The target was a winged helix-turn-helix transcriptional regulator from Alphaproteobacteria.

Target sequence: MIRSPASGSVLILSALAERPYRFGELRRDIGDISQRMLTQTLRDLQADGRIERTVFPITPPSVEYKLSLLGHRLLVPLSAMVDWAFAHFPEIDKARAEFRKAA

Starting minibinder: MSSEEEIEELKKEIENLLSELAERPLMSEKAAEELKNIVKKYIKEIEEGTSKKEDIEILKSMVEELKEFLKEMKEAEEEAAQ

The predicted pose of the binder on its target:
């Protein structure tokens, strides 16, 4: 199976385009992503300047992730490309799955 | 390498990736043409922008996603051939 027509990075950016998220919310919303993979992907996106991590001074402290300005700009072309992928890749995924069943 | 040179190299890499994708056996002519049009639209909009540093980052992210599409296509072909 084509795991997803969009990379894990793009899926995270797409979710954050709507609102800030906490880690657990992202994990639930994206689904099939391990805690380790989500942690590493968030670190990479933050290091590249695509997202921002904010710690709110409440008790207990709350951590949220949001798109940076660059992240919002990146997502414009990337969203169009992802929409293209979702429109055209289902036929590829179906053919791939049929070969696996016949094996 | 100047920012303008890096931008031109990234555009050339994008054109090469689009051509390679268009040649994949599971890629229809319609799908390939639509992807080319999307990519060319946003490259044109980047040229109208004001920040060369951000332009480079946007082009790099598009290259990354095109490479991911190509990887997924090749994996599907390998499974279809097995």
């Amino acid at each position: 199976m084509i795991r997803s027509p969009a990379s894990g990075s793009v899926l995270i950016l797409s979710a954050l385009a709507e609102r800030p998220y906490r880690f657990g919310e992202l994990r639930r919303d994206i689904g099939d992503i391990s805690q380790r993979m989500l942690t590493q992907t968030l670190r990479d996106l933050q290091a590249d300047g695509r997202i921002e991590r904010t710690v709110f001074p409440i008790t207990p402290p709350s951590v949220e992730y949001k798109l940076s300005l660059l992240g919002h700009r990146l997502l414009v072309p990337l969203s169009a490309m992802v929409d293209w992928a979702f429109a055209h890749f289902p036929e590829i995924d179906k053919a791939r799955a049929e070969f696996r069943k016949a094996a | 390498m100047s920012s303008e040179e890096e931008i031109e190299e990234l555009k050339k890499e994008i054109e090469n990736l689009l051509s390679e994708l268009a040649e994949r056996p599971l890629m229809s002519e319609k799908a390939a043409e639509e992807l080319k049009n999307i990519v060319k639209k946003y490259i044109k909009e980047i040229e109208e922008g004001t920040s060369k540093k951000e332009d480079i980052e946007i082009l790099k992210s598009m290259v990354e996603e095109l490479k991911e599409f190509l990887k997924e296509m090749k994996e599907a072909e390998e499974e279809a051939a097995q």

All structures and effects here come from computational prediction, so real binding may differ.

The first design made the binder mutation E65→L in helix 3, where the glutamate hydrogen-bonded to target S7 and lay against L78 and M81. Computed binding held steady, so the starting sequence remained the incumbent, the best design so far and the base for further mutations. Leucine kept the hydrophobic contacts and added target V82, which may have offset losing the hydrogen bond and binder E64's salt bridge to target R50.

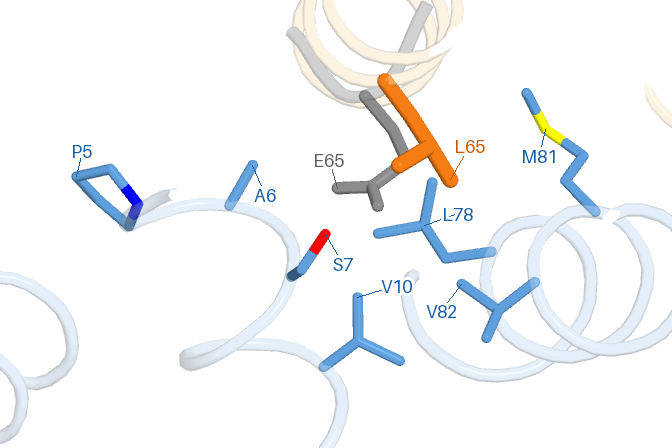
E65→L, with the old side chain gray, the new one orange, and target residues including S7, L78, M81 and V82 blue. Throughout, dashed lines are the polar contacts of just the one model drawn; the text follows the consensus of the predictions, so the two can differ.

Next, L26→Y changed a loop leucine resting on target I92, and E79→K reversed a helix 3 charge paired with target R96. There was no real change in computed binding. Tyrosine only grazed target F89, while lysine paired with target E98, so one salt bridge probably stood in for another.

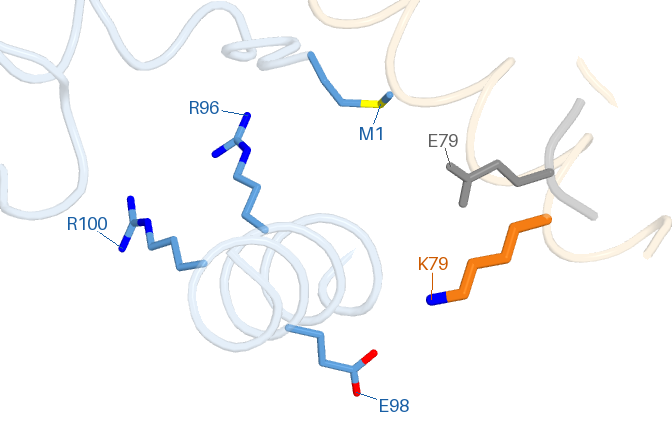
E79→K with target R96, E98 and R100.

E57→W replaced a helix 3 glutamate that leaned on target L70. Computed binding went down sharply. The binder shifted, with tryptophan against target D44, L45, D48 and R50, and binder M62, E64 and E65 lost their respective contacts with target P77, R50 and S7. The bulky ring apparently found room only at the expense of the rest of the helix.

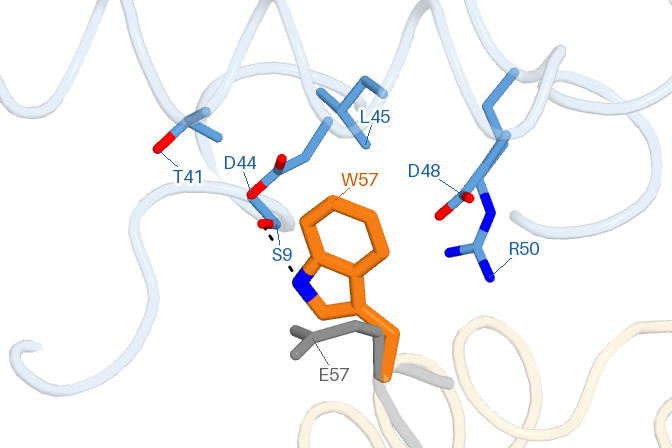
E57→W with target D44, L45, D48 and R50, the old binder overlaid on the new pose.

Farther along helix 3, E75→I altered a residue that only brushed target R96. This left computed binding about where it was. Isoleucine skimmed target R3 and R96, likely too far out on the rim to bury much hydrophobic surface.

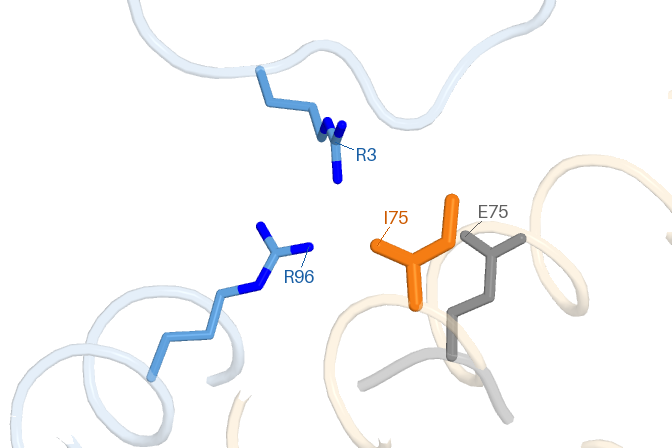
E75→I beside target R3 and R96.

M73→A trimmed a helix 3 methionine that sat against target F89 and I92. Computed binding hardly moved. Alanine retained just a faint touch on F89, suggesting that the methionine's packing was dispensable.

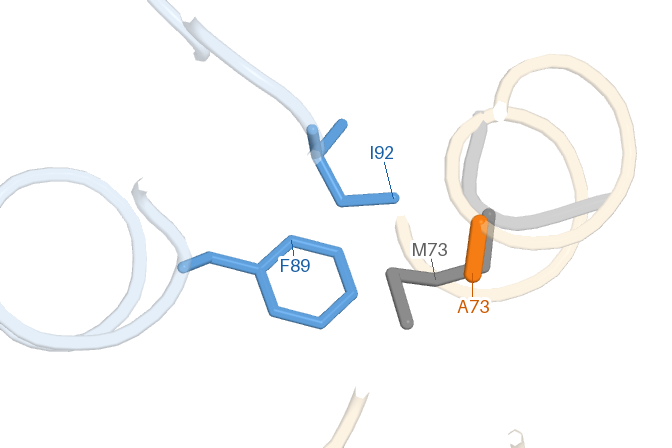
M73→A with target F89 and I92.

Near the binder's C-terminus, A80→W put a large ring where alanine had no consistent partner. The design matched the incumbent in computed binding. Tryptophan did reach target F99, but an aromatic contact at a helix end, where fraying is common, may be worth little.

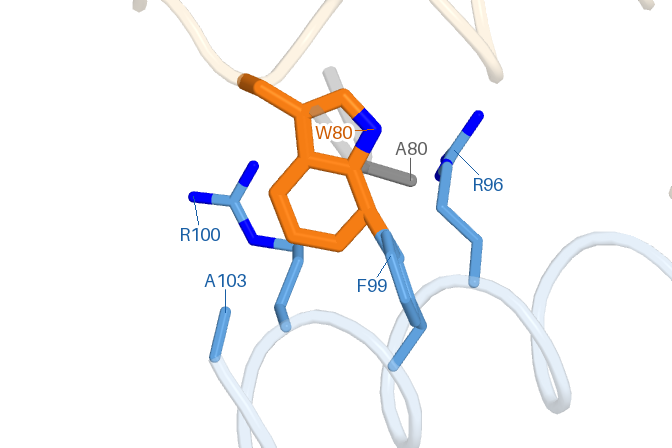
A80→W with target R96, F99 and R100, the old binder overlaid on the new pose.

With E72→G, helix 3 gave up a side chain that formed a salt bridge to target R96. Computed binding was essentially unchanged. Glycine made only glancing contact with target M1, I2 and R3, so the bridge seemed unimportant, and even a poor helix former was tolerated here.

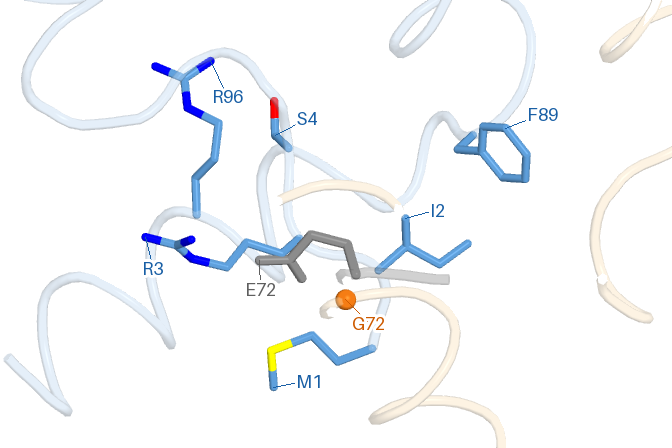
E72→G with target M1, I2, R3 and R96.

I58→K and A76→L came together in helix 3. The isoleucine had nestled against target R73 and L74, while the alanine scarcely reached I92 and R96. Computed binding dropped steeply, and the binder could no longer be placed reliably. A positive charge between an arginine and a leucine is a plausible cause, though neither mutation was tested alone.

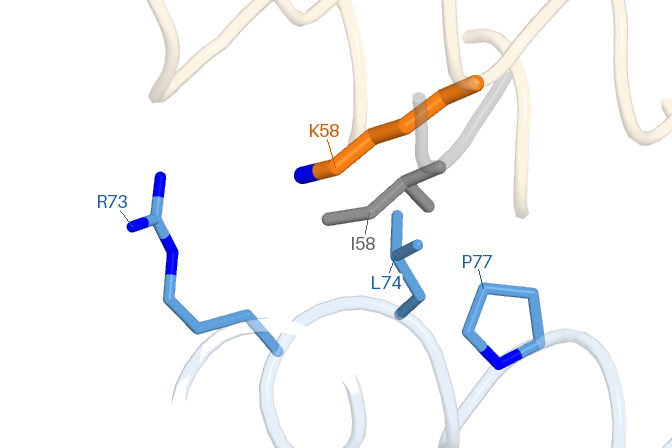
I58→K with target R73, L74 and P77.

Another helix 3 pair was E54→R and A80→E. Binder E54 had touched target L70 and formed a salt bridge with R73, whereas binder A80 had no regular contact. Computed binding went down by a wide margin. The new arginine only grazed L70, glutamate 80 found no partner, and binder E64 lost its bridge to target R50. Turning attraction to R73 into repulsion is the likelier explanation, although the pairing leaves that unproven.

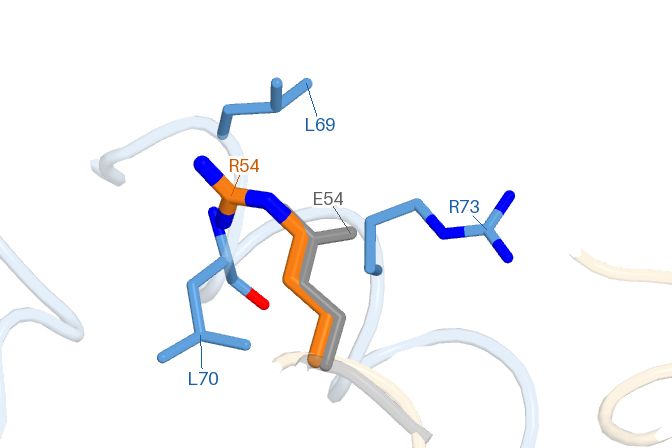
E54→R with target L69, L70 and R73.

A76→D placed a charge on the helix 3 position that lightly touched target I92 and R96. It made no appreciable difference to computed binding. Aspartate had no lasting contact and could presumably stay in solvent.

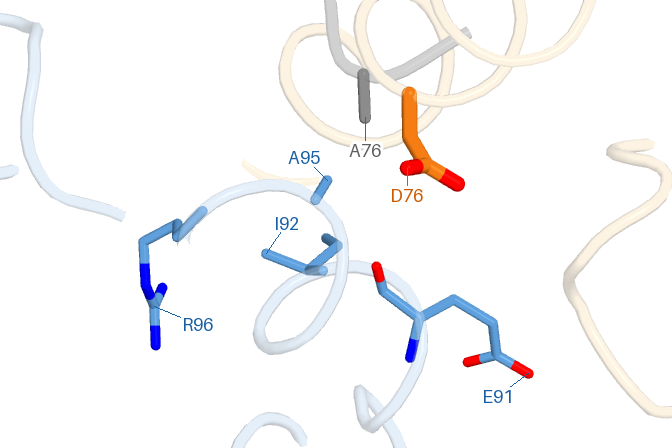
A76→D with target E91, I92, A95 and R96.

In the middle of helix 3, S61→A removed the hydroxyl from a serine lying against target L78. Computed binding went up, and this design became the incumbent. Alanine contacted both target L74 and L78. Elsewhere, binder L26 met target A95, S28 hydrogen-bonded to target E91 and V39 reached target M81, while M73 left target F89. A small nonpolar residue probably suited the leucine patch better than a hydroxyl, which is costly to bury, and alanine also favors helices.

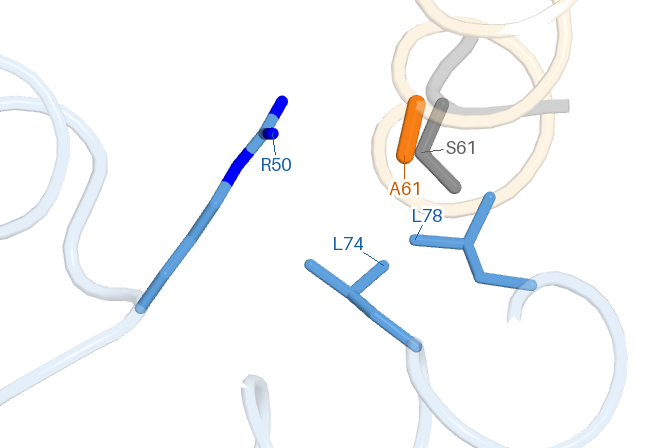
S61→A with target R50, L74 and L78.

On that background came E75→D and A80→V. In the incumbent, binder E75 paired with target R3, and binder A80 rested on target F99 and R100. Computed binding stayed level. The shorter aspartate lost the salt bridge and valine settled against target R96 and F99, again suggesting that this end of helix 3 could trade contacts cheaply.

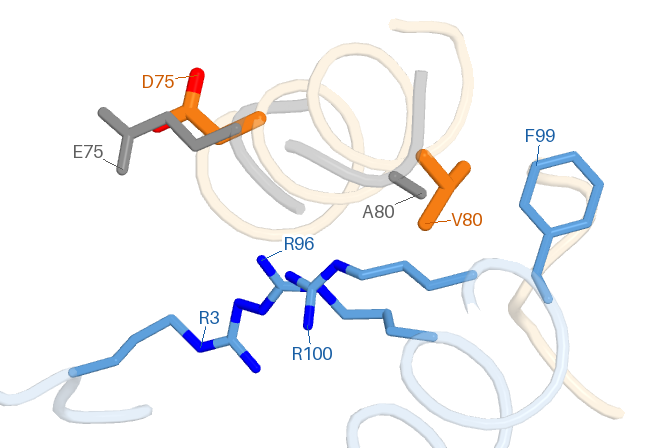
E75→D and A80→V with target R3, R96, F99 and R100.

The next design combined A31→G in helix 2 with T50→S in a loop. The alanine had touched target W84 and H88 and hydrogen-bonded to W84 through its backbone, while the threonine had no stable contact. Computed binding came out much the same. Glycine kept the backbone bond but lost the packing, and serine gained a hydrogen bond to target R73. These effects may have been small or may have cancelled.

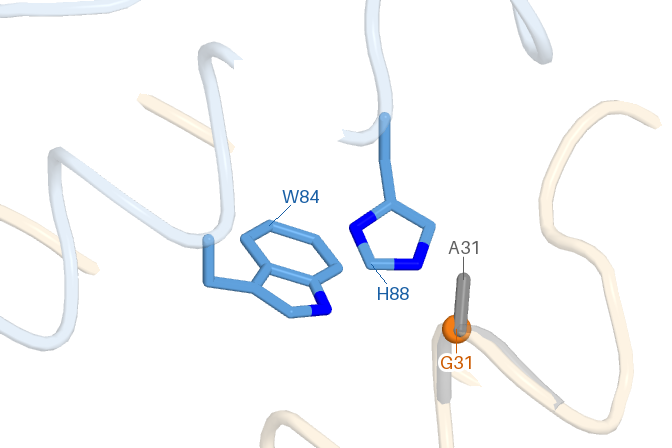
A31→G with target W84 and H88.

P25→A replaced a loop proline at the very edge of target F99. No notable shift in computed binding followed. Alanine made no steady contact, consistent with a position that contributed little.

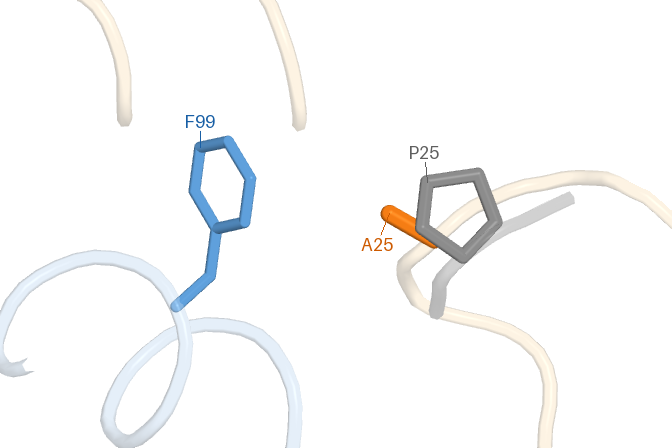
P25→A and target F99.

T50→R gave the binder a long, charged side chain in place of the unengaged loop threonine. Computed binding was flat. The arginine found no regular partner either and probably faced solvent.

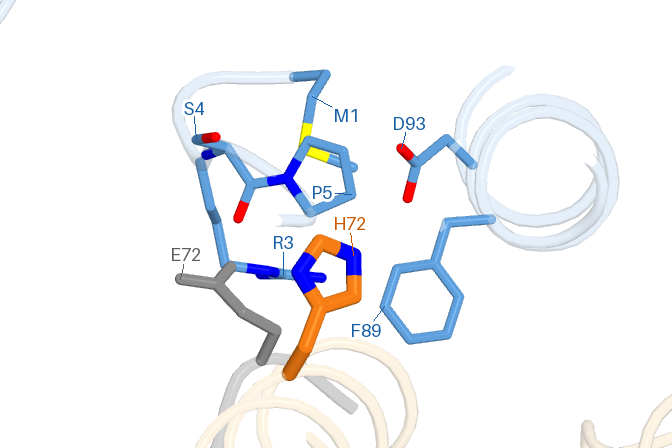
T50→R and target R73.

E64→Q and E72→H removed negative charges from helix 3. Binder E64 had bridged to target R50 while sitting near the like-charged D48, and binder E72 lay against target R3. Computed binding remained comparable to the incumbent's. Glutamine disengaged, perhaps shedding attraction and repulsion together. Histidine touched target R3, P5 and F89, but other contacts lapsed, including binder S28's bond to target E91.

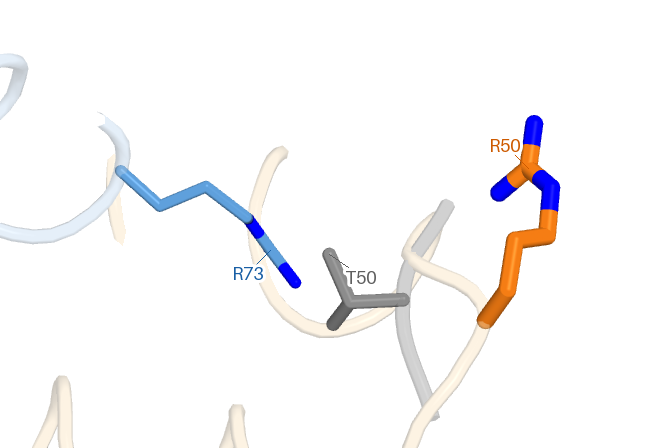
E72→H with target R3, P5 and F89.

V39→T changed a helix 2 valine touching target M81, and E72→R changed the glutamate beside target R3. Together they had little effect on computed binding. Threonine let go of M81, while arginine met target F89 and formed a salt bridge with D93, close to the positive R96. Gains and losses plausibly balanced.

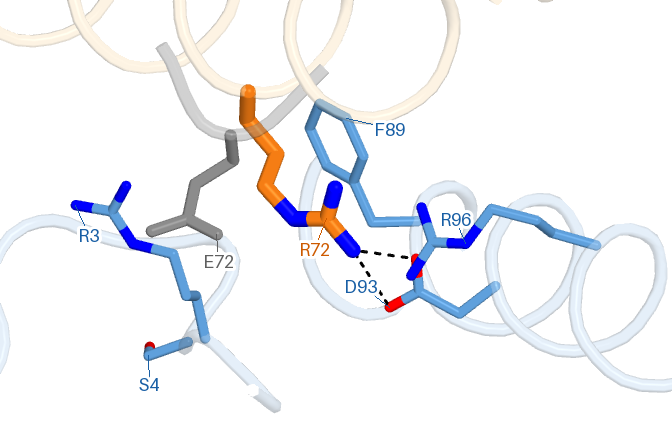
E72→R with target R3, F89, D93 and R96.

M27→L swapped a loop methionine lying on target W84, and E72→N replaced the glutamate resting on target R3. Computed binding went up, making this the incumbent. Leucine held W84 and added target I92, whereas asparagine only brushed target S4 and P5. Leucine spanning those hydrophobic residues is an appealing explanation, since other designs altering position 72 had been neutral, but the mutations were never separated.

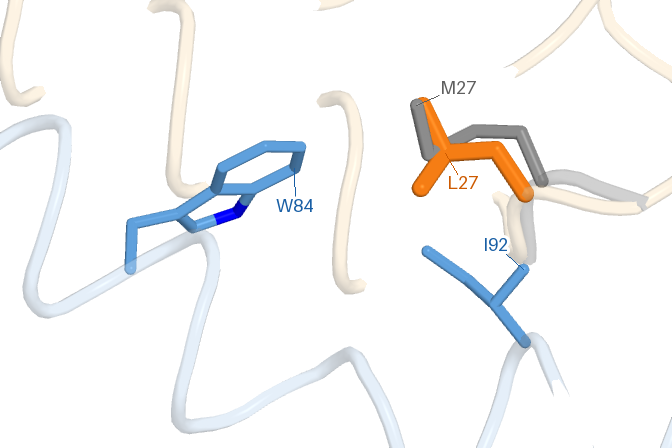
M27→L with target W84 and I92.

That design was the best overall. It carried M27→L, S61→A and E72→N, with computed binding far above the start and a confidently predicted interface.

Final sequence: MSSEEEIEELKKEIENLLSELAERPLLSEKAAEELKNIVKKYIKEIEEGTSKKEDIEILKAMVEELKEFLKNMKEAEEEAAQ

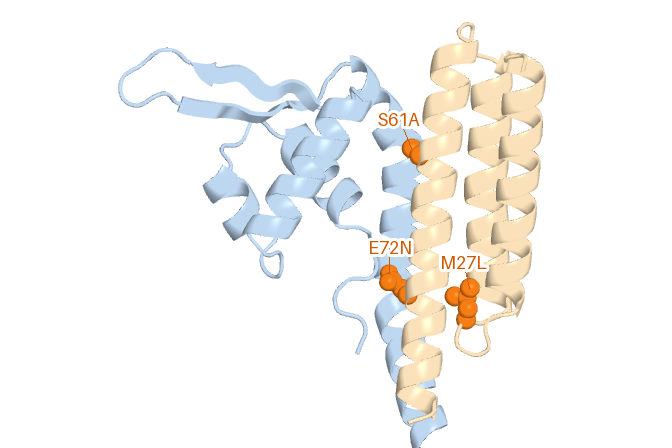
The final complex, with the target pale blue, the binder pale orange and the side chains changed by M27→L, S61→A and E72→N as orange spheres.

Overall, the predictions favored a binder that covered the target's hydrophobic helical surface with closely fitting nonpolar side chains. On binder helix 3, I58 and a small A61 covered target L74 and L78, while M62, L66 and F69 gathered around target M81. On helix 2, L35 and I38 met target W84, and aromatic Y42 lay over target V76, P77 and A80. The binder's loop residue L27 linked target W84 and I92. Several of these positions were never mutated, so their roles rest on modelled contacts alone.

Around that core, the favored design kept acidic E54 opposite target R73, along with hydrogen bonds from binder S28, the A31 backbone, E34 and E65 to target E91, W84, H88 and S7, respectively. The predictions argued against a bulky ring at binder position 57 and, with the caveat of paired mutations, against positive charges at 54 and 58. Binder positions 25, 50, 73, 75 and 79 were forgiving, and extra hydrophobic bulk at 75 or 80 brought no computed gain.